Scientist: The target is glutaredoxin: MSDTTPTVTIYSTNWCAFCNTEKQWMDKLGVKYISKNVEEDAGAQKELMEKLGGNFQGVPVTDIGGEIILGFDRMKLQNALKKNDLIPQAV

The starting nanobody, numbered sequentially, is: QVQLVESGGALVQPGGSLRLSCAASGFTSEHHLDSWYRQAPGKEREWVAAIFSRGGTTSYEDSVKGRFTISRDDARNTVYLQMNSLKPEDTAVYYCARFESPEFDHETYWGQGTQVTVSS

Predicted structure:
């Protein structure tokens, strides 16, 4: 957890189009995030599999303040960001 | 046209070893995540181990770490699970699974399973 804001982590692979789209969307919103590559980073892979209980269904997977969002689900992502005060309620 | 076929399941005594194989055919992508899962009677399927196709990055569920090793032979398009120091609680049907696409909404491909029984 960050010292002043909830952490946003995006789990991705090298060749994931929706992961890139999600990151671009987050950039437009001004949301800071950590990108972890589960294809190249064994620690990130283990971390993701543990968070999912082994139920991997693809990337992106986004952890916003402890809430796990599967896929580039803009509505769920936006709601989680609002809940964590990372974007305005009216956005 | 895609297929995963597990083999190598058997009845073994506690403390024994087995090697499971998962032969993959019909897949075209060089980028995939291969995993082993297991399901004991009356229980939910649980993840055991995973390996990515590039780099060979591996991960294990805590109860099998140090006893099980996942590996692959790219030339034979086969994934292995070496199981050592087997315990009765390892008794289950073992499934291999492949996720071939990075995008969410792709289904994981599953084999039909191979039975491992650890009993004296």
């Amino acid at each position: 957890m960050s010292d002043t804001t909830p952490t946003v982590t995006i789990y991705s692979t090298n060749w994931c189009a929706f992961c890139n789209t999600e990151k671009q969307w987050m950039d437009k919103l001004g949301v800071k995030y950590i990108s972890k590559n589960v294809e190249e980073d064994a620690g990130a892979q283990k971390e993701l599999m543990e968070k999912l209980g082994g139920n991997f269904q693809g990337v992106p997977v986004t952890d916003i303040g402890g809430e796990i969002i599967l896929g580039f689900d803009r509505m769920k992502l936006q709601n989680a960001l609002k809940k964590n005060d990372l974007i305005p309620q009216a956005v | 046209q895609v297929q995963l076929v597990e083999s190598g399941g058997a009845l073994v005594q506690p403390g024994g070893s087995l090697r499971l194989s998962c032969a993959a055919s019909g897949f075209t992508s060089e980028h995939h995540l291969d995993s082993w899962y297991r399901q004991a009677p009356g229980k939910e399927r649980e993840w055991v181990a995973a390996i990515f196709s590039r780099g060979g990055t591996t991960s294990y569920e805590d109860s099998v770490k140090g006893r099980f090793t996942i590996s692959r032979d790219d030339a034979r398009n086969t994934v292995y699970l070496q199981m050592n120091s087997l315990k009765p609680e390892d008794t289950a049907v073992y499934y291999c699974a492949r996720f071939e696409s990075p995008e969410f909404d792709h289904e994981t491909y599953w084999g039909q399973g191979t039975q491992v029984t650890v009993s004296s």

Colleague: All structures and binding changes here are computed predictions, not measurements.

Scientist: What does F52W in the binder's CDR2 do?

Colleague: The modelled interface improves, making this the running best. F52 rests against target V38, E39 and Q45. Tryptophan trades Q45 for T13 and hydrogen-bonds to the V38 backbone through a ring NH that phenylalanine lacks. That may outweigh binder S59 losing its hydrogen bond to target Q45.

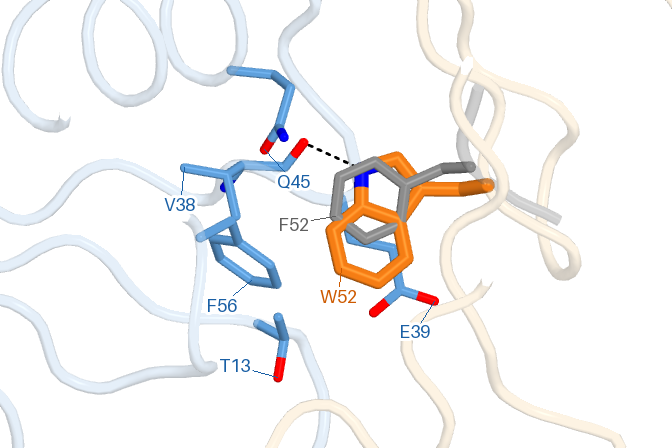
F52W, with the old side chain gray, the new one orange, and target T13, V38, E39, Q45 and F56 blue. In every panel, a dashed line is a polar contact in that particular model; the discussion ignores those that don't recur across predictions.

Scientist: What about adding T57V in CDR2 and H106W in CDR3?

Colleague: This is expected to be a much stronger binder, so both stay. H106 only grazes target Q57, whereas tryptophan lies against W15 and the F56 to V59 loop, hydrogen-bonding to the V59 backbone as binder P102 stops doing so. V57 exchanges a hydrogen bond to the target's E39 backbone for packing against E39 and E40. The broad indole looks like the main gain, though this step doesn't separate the substitutions.

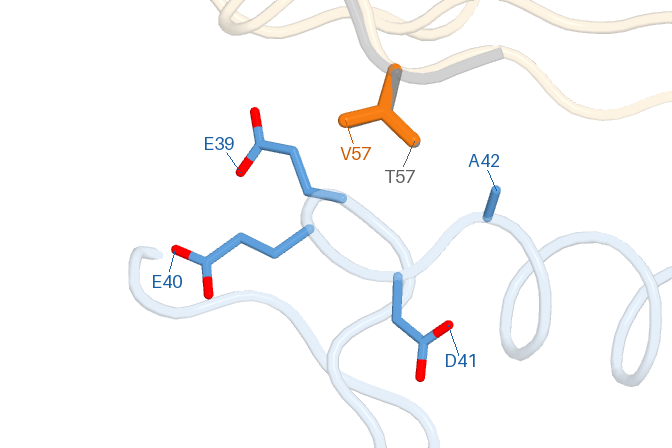
T57V beside target E39, E40, D41 and A42.

Scientist: And S59Q in CDR2 with F104S in CDR3?

Colleague: The calculation strongly disfavors them. In the running best, S59 sits against target Q45 and K46, and F104 against target F18. The variant has no reliable docked structure, so crowding at 59 and lost hydrophobic contact at 104 are only guesses.

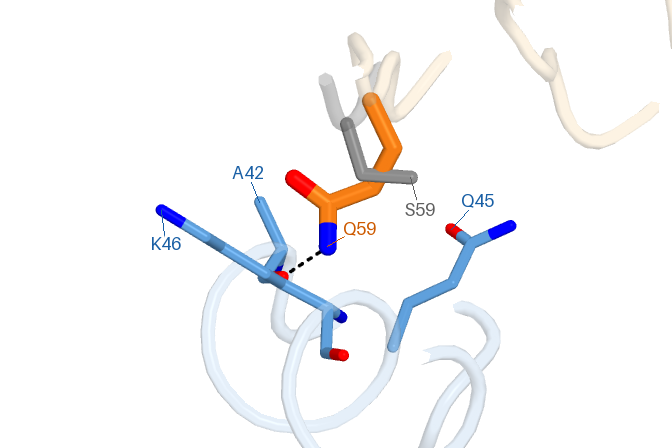
S59Q near target A42, Q45 and K46.

Scientist: How does H31L in CDR1 fare with W52L?

Colleague: It is predicted to bind far more weakly. H31 hydrogen-bonds to target W15, and W52 to the target's V38 backbone. Leucine side chains can make neither bond, which may matter, but this variant cannot be placed with confidence.

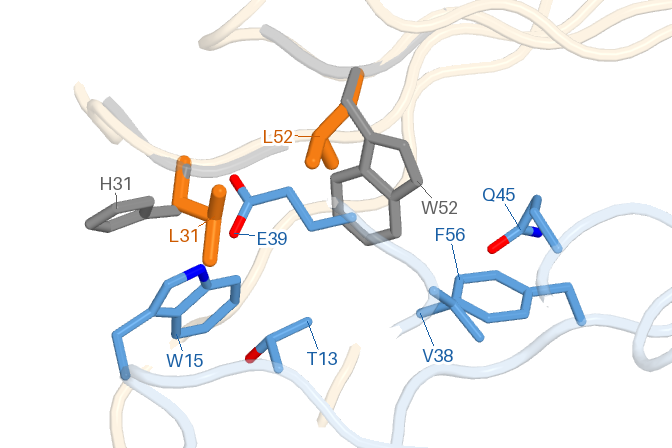
W52L and H31L laid onto the earlier design's pose, with target T13, W15, V38, E39, Q45 and F56.

Scientist: What happens with L33F in CDR1 and F104V?

Colleague: The modelled interface deteriorates. L33 touches target F56, and phenylalanine also reaches Q45 and M49, while V104 still meets target F18. Binder W47 loses contact with target K46, but the contacts don't clearly explain the decline.

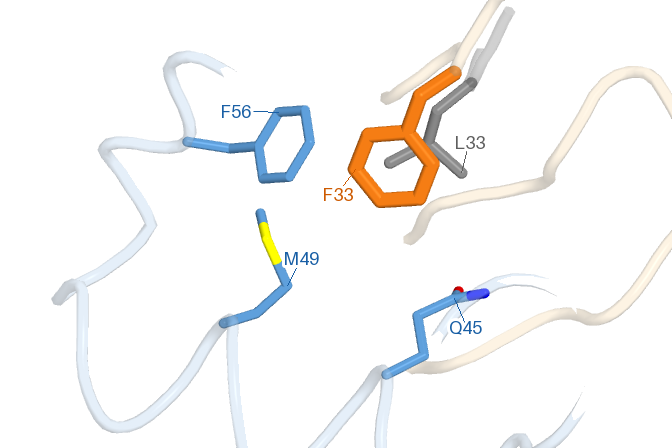
L33F with target Q45, M49 and F56.

Scientist: And H31W with T58V in CDR2?

Colleague: They are expected to hurt considerably. W31 still leans on target W15 but lacks histidine's hydrogen bond, and position 58 skims target A42 either way. Those small differences leave the size of the drop unexplained.

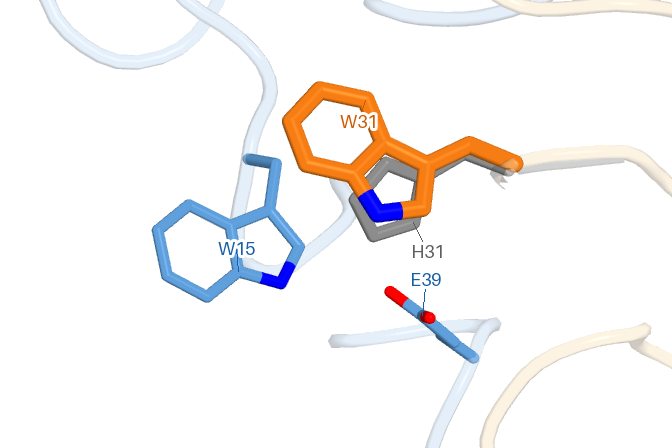
H31W beside target W15 and E39.

Scientist: What about S35Y in CDR1 and R54G in CDR2?

Colleague: Predicted binding is much weaker. S35 only brushes target M49, as R54 does target E39, and the variant's placement is uncertain. Tyrosine might be too bulky, or glycine might loosen the loop.

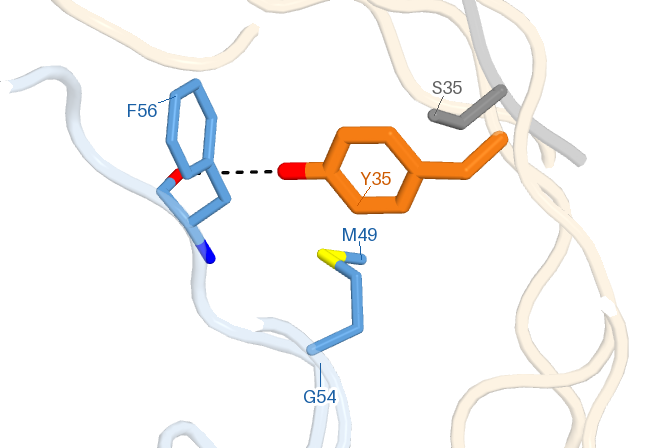
S35Y near target M49, G54 and F56.

Scientist: Within CDR3, what do W106N and T108Y do?

Colleague: The pair is disfavored by the calculation. Tryptophan's broad packing and backbone hydrogen bond give way to a glancing contact with target Q57. Y108, like threonine, hardly reaches target F56, so it probably offers little compensation. Binder H31 also shifts its hydrogen bond from target W15 to E39.

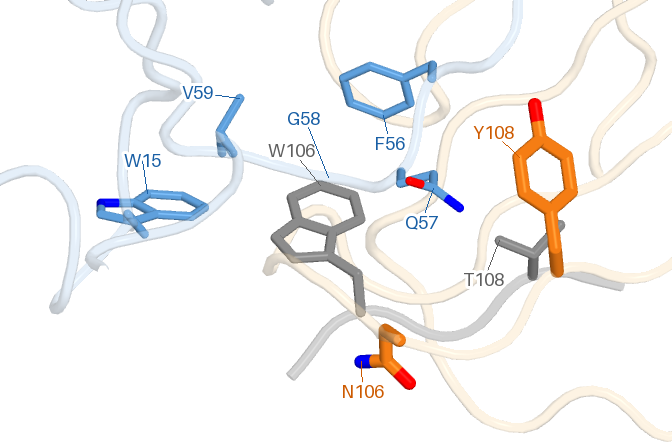
W106N and T108Y with target W15 and F56 through V59.

Scientist: And W106L alone?

Colleague: That is expected to be a far weaker binder, and here a single substitution is responsible. No dependable pose emerges, but leucine has neither the flat ring that covers the target loop nor the NH that bonds to V59 there. Hydrophobicity alone seems insufficient.

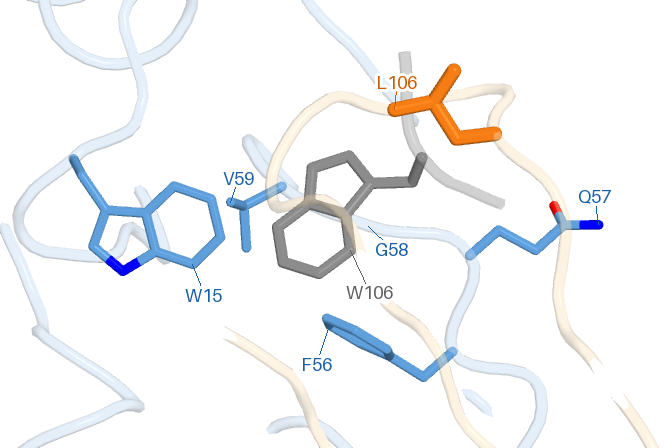
W106L with target W15 and F56 through V59.

Scientist: What about W106Y together with R54Q?

Colleague: The modelled interface deteriorates sharply. Y106 only skims target C16, Q57 and V59, without the backbone hydrogen bond, and binder F104 leaves target F18. Position 54 stays marginal to target E39. Tyrosine apparently cannot reproduce the indole's fit, although R54Q may contribute.

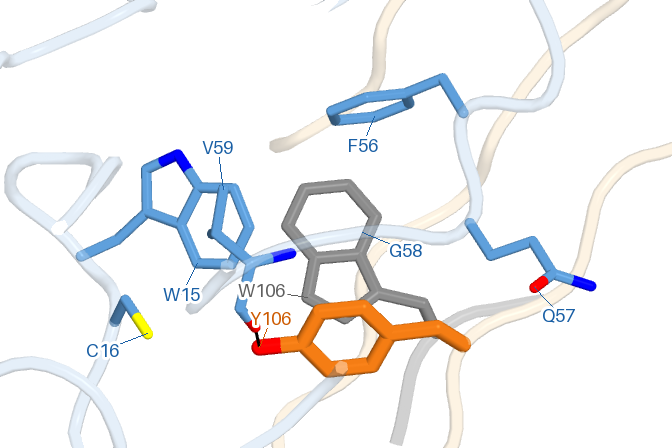
W106Y with target W15, C16 and F56 through V59.

Scientist: How does a step combining W52F, T58A, P102G and D105Y turn out?

Colleague: Predicted binding is about unchanged, so the running best still carries just F52W, T57V and H106W. F52 retains target T13, V38 and E39 but loses F56 and the V38 hydrogen bond. Binder V57 gains backbone hydrogen bonds to target E39 and Q45, perhaps compensating. A58 makes only faint contact, and G102 and Y105 in CDR3 make no lasting one.

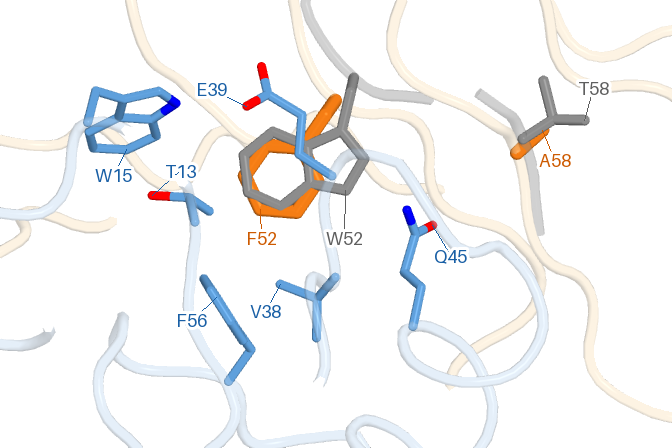
W52F and T58A with target T13, W15, V38, E39, Q45 and F56.

Scientist: And T58A paired with H31K?

Colleague: They are expected to help, and both join the running best. K31 lies against target W15 without histidine's hydrogen bond, so that bond appears dispensable. A58 still only grazes target A42, which binder S59 now contacts. Lysine's positive charge may suit the aromatic W15 and nearby acidic E39, but neither substitution can be credited alone.

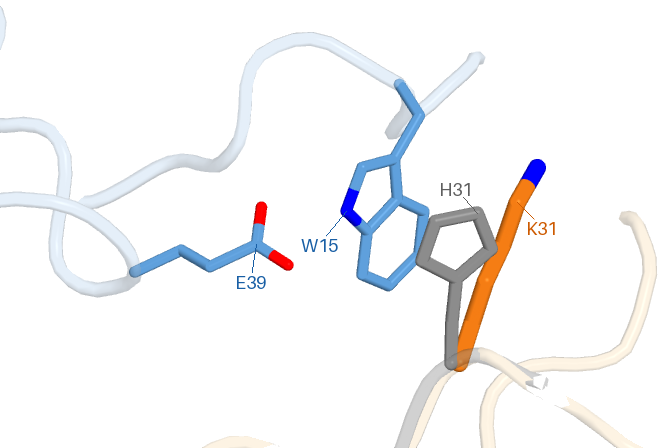
H31K beside target W15 and E39.

Scientist: What does S59I do?

Colleague: It is strongly disfavored by the calculation. Isoleucine keeps serine's contacts with target A42 and Q45 and adds K46. However, binder Y37 and W47 lose their packing against target G54 and K46, and W52 loses a hydrogen bond it has to target Q45 in the running best. A larger side chain against this helix may displace its neighbors, which would also fit the S59Q step.

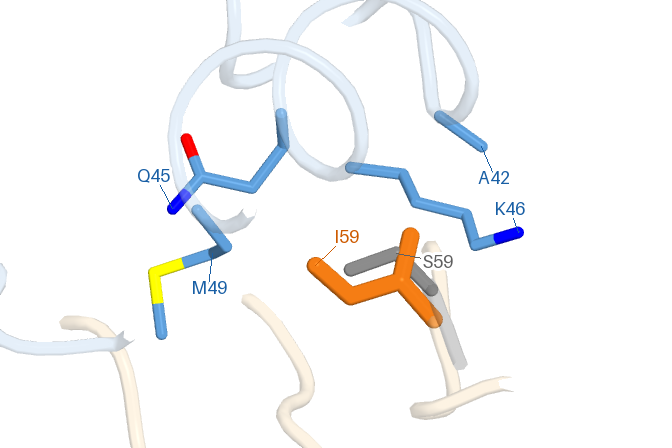
S59I with target A42, Q45, K46 and M49.

Scientist: What about K31T, L33F, R54K and F104I together?

Colleague: The variant is predicted to bind much more weakly. T31 no longer holds target W15, K54 loses arginine's light touch on W15 and E39, and binder S101 leaves W15 too. F33 again adds target Q45 and M49, and I104 keeps target F18. Uncovering W15 is a plausible cause, though no substitution is isolated.

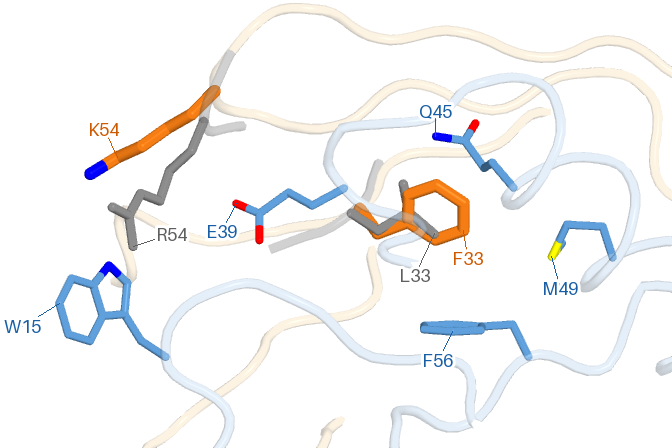
L33F and R54K with target W15, E39, Q45, M49 and F56.

Scientist: And R54E with F99W in CDR3?

Colleague: These are expected to hurt badly. F99 touches target F56, and tryptophan adds W15, Q57, G58 and a hydrogen bond to the Q57 backbone. But binder W106 loses target W15 and F56, suggesting that W99 competes for the same surface. E54 makes no stable contact and may be repelled by target E39 and E40.

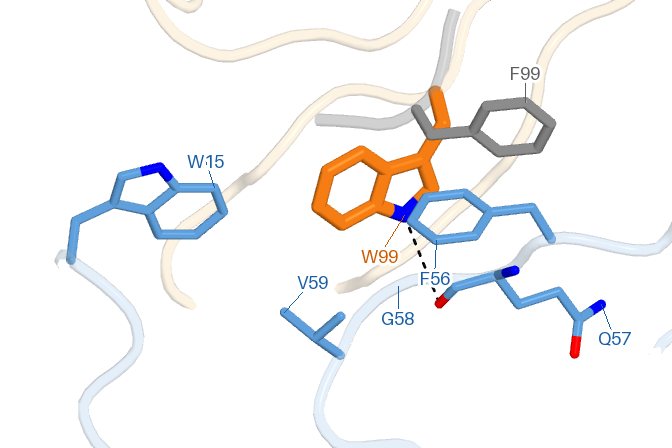
F99W with target W15 and F56 through V59.

Scientist: How do K31Y and W52H fare?

Colleague: The modelled interface deteriorates greatly. H52 keeps the hydrogen bonds to target V38 and Q45 but loses packing against T13, Q45 and F56, hinting that ring area matters too. Y31 still meets target W15, while binder S101 loses it. Either substitution could be responsible.

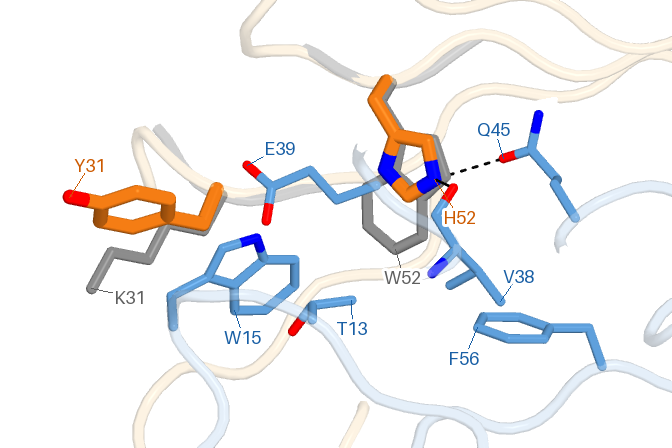
W52H and K31Y with target T13, W15, V38, E39, Q45 and F56.

Scientist: What about G55T in CDR2 with S101P, F104Y and T108S in CDR3?

Colleague: The calculation favors this set, and it becomes the running best. Where glycine has no stable contact, T55 rests on target E39 and hydrogen-bonds to its backbone. P101 keeps serine's contact with target W15 and may stiffen CDR3. Y104 eases off target F18, and position 108 stays clear of the interface. T55 is the visible gain, but the result belongs to the group.

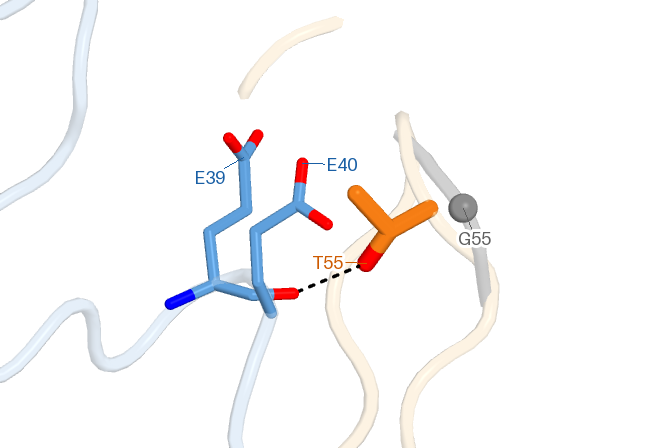
G55T beside target E39 and E40.

Scientist: Which design is best overall?

Colleague: That one, which is predicted to bind far more tightly than the start, with a confidently modelled interface. It carries H31K, F52W, G55T, T57V, T58A, S101P, F104Y, H106W and T108S: QVQLVESGGALVQPGGSLRLSCAASGFTSEKHLDSWYRQAPGKEREWVAAIWSRTGVASYEDSVKGRFTISRDDARNTVYLQMNSLKPEDTAVYYCARFEPPEYDWESYWGQGTQVTVSS

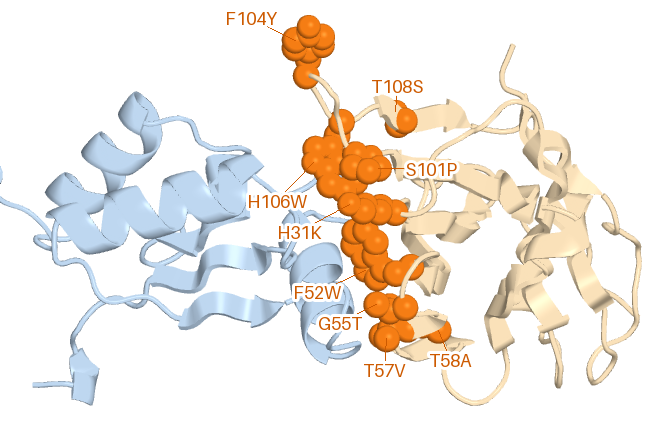
The final complex, with the target pale blue, the binder pale orange and side chains that differ from the start as orange spheres.

Scientist: So what does this target want from a binder?

Colleague: The predictions favor broad rings that cover its loops and hydrogen-bond to their backbone. Binder W106, spanning target W15 and F56 to V59, is the clearest case. W52 plays a similar part at target V38, though phenylalanine there holds level in one combination.

Around them, binder K31 and P101 cover target W15, while hydrophobic L33 and F99 meet target F56. The target's acidic E39 and E40 are matched by compact T55 and V57 and by positive R54, which forms salt bridges with both in the final model. From the framework, Y37 hydrogen-bonds to the target's G54 backbone, W47 rests on target K46 and M49, and D62 pairs with K46.

The calculations argue most directly against replacing W106 or enlarging S59. Less certainly, because other substitutions came along, they disfavor leucine or histidine at 52, extra bulk at 33, 35 or 99, and giving up R54. Added contacts at one position are not expected to help when they cost the neighbors theirs.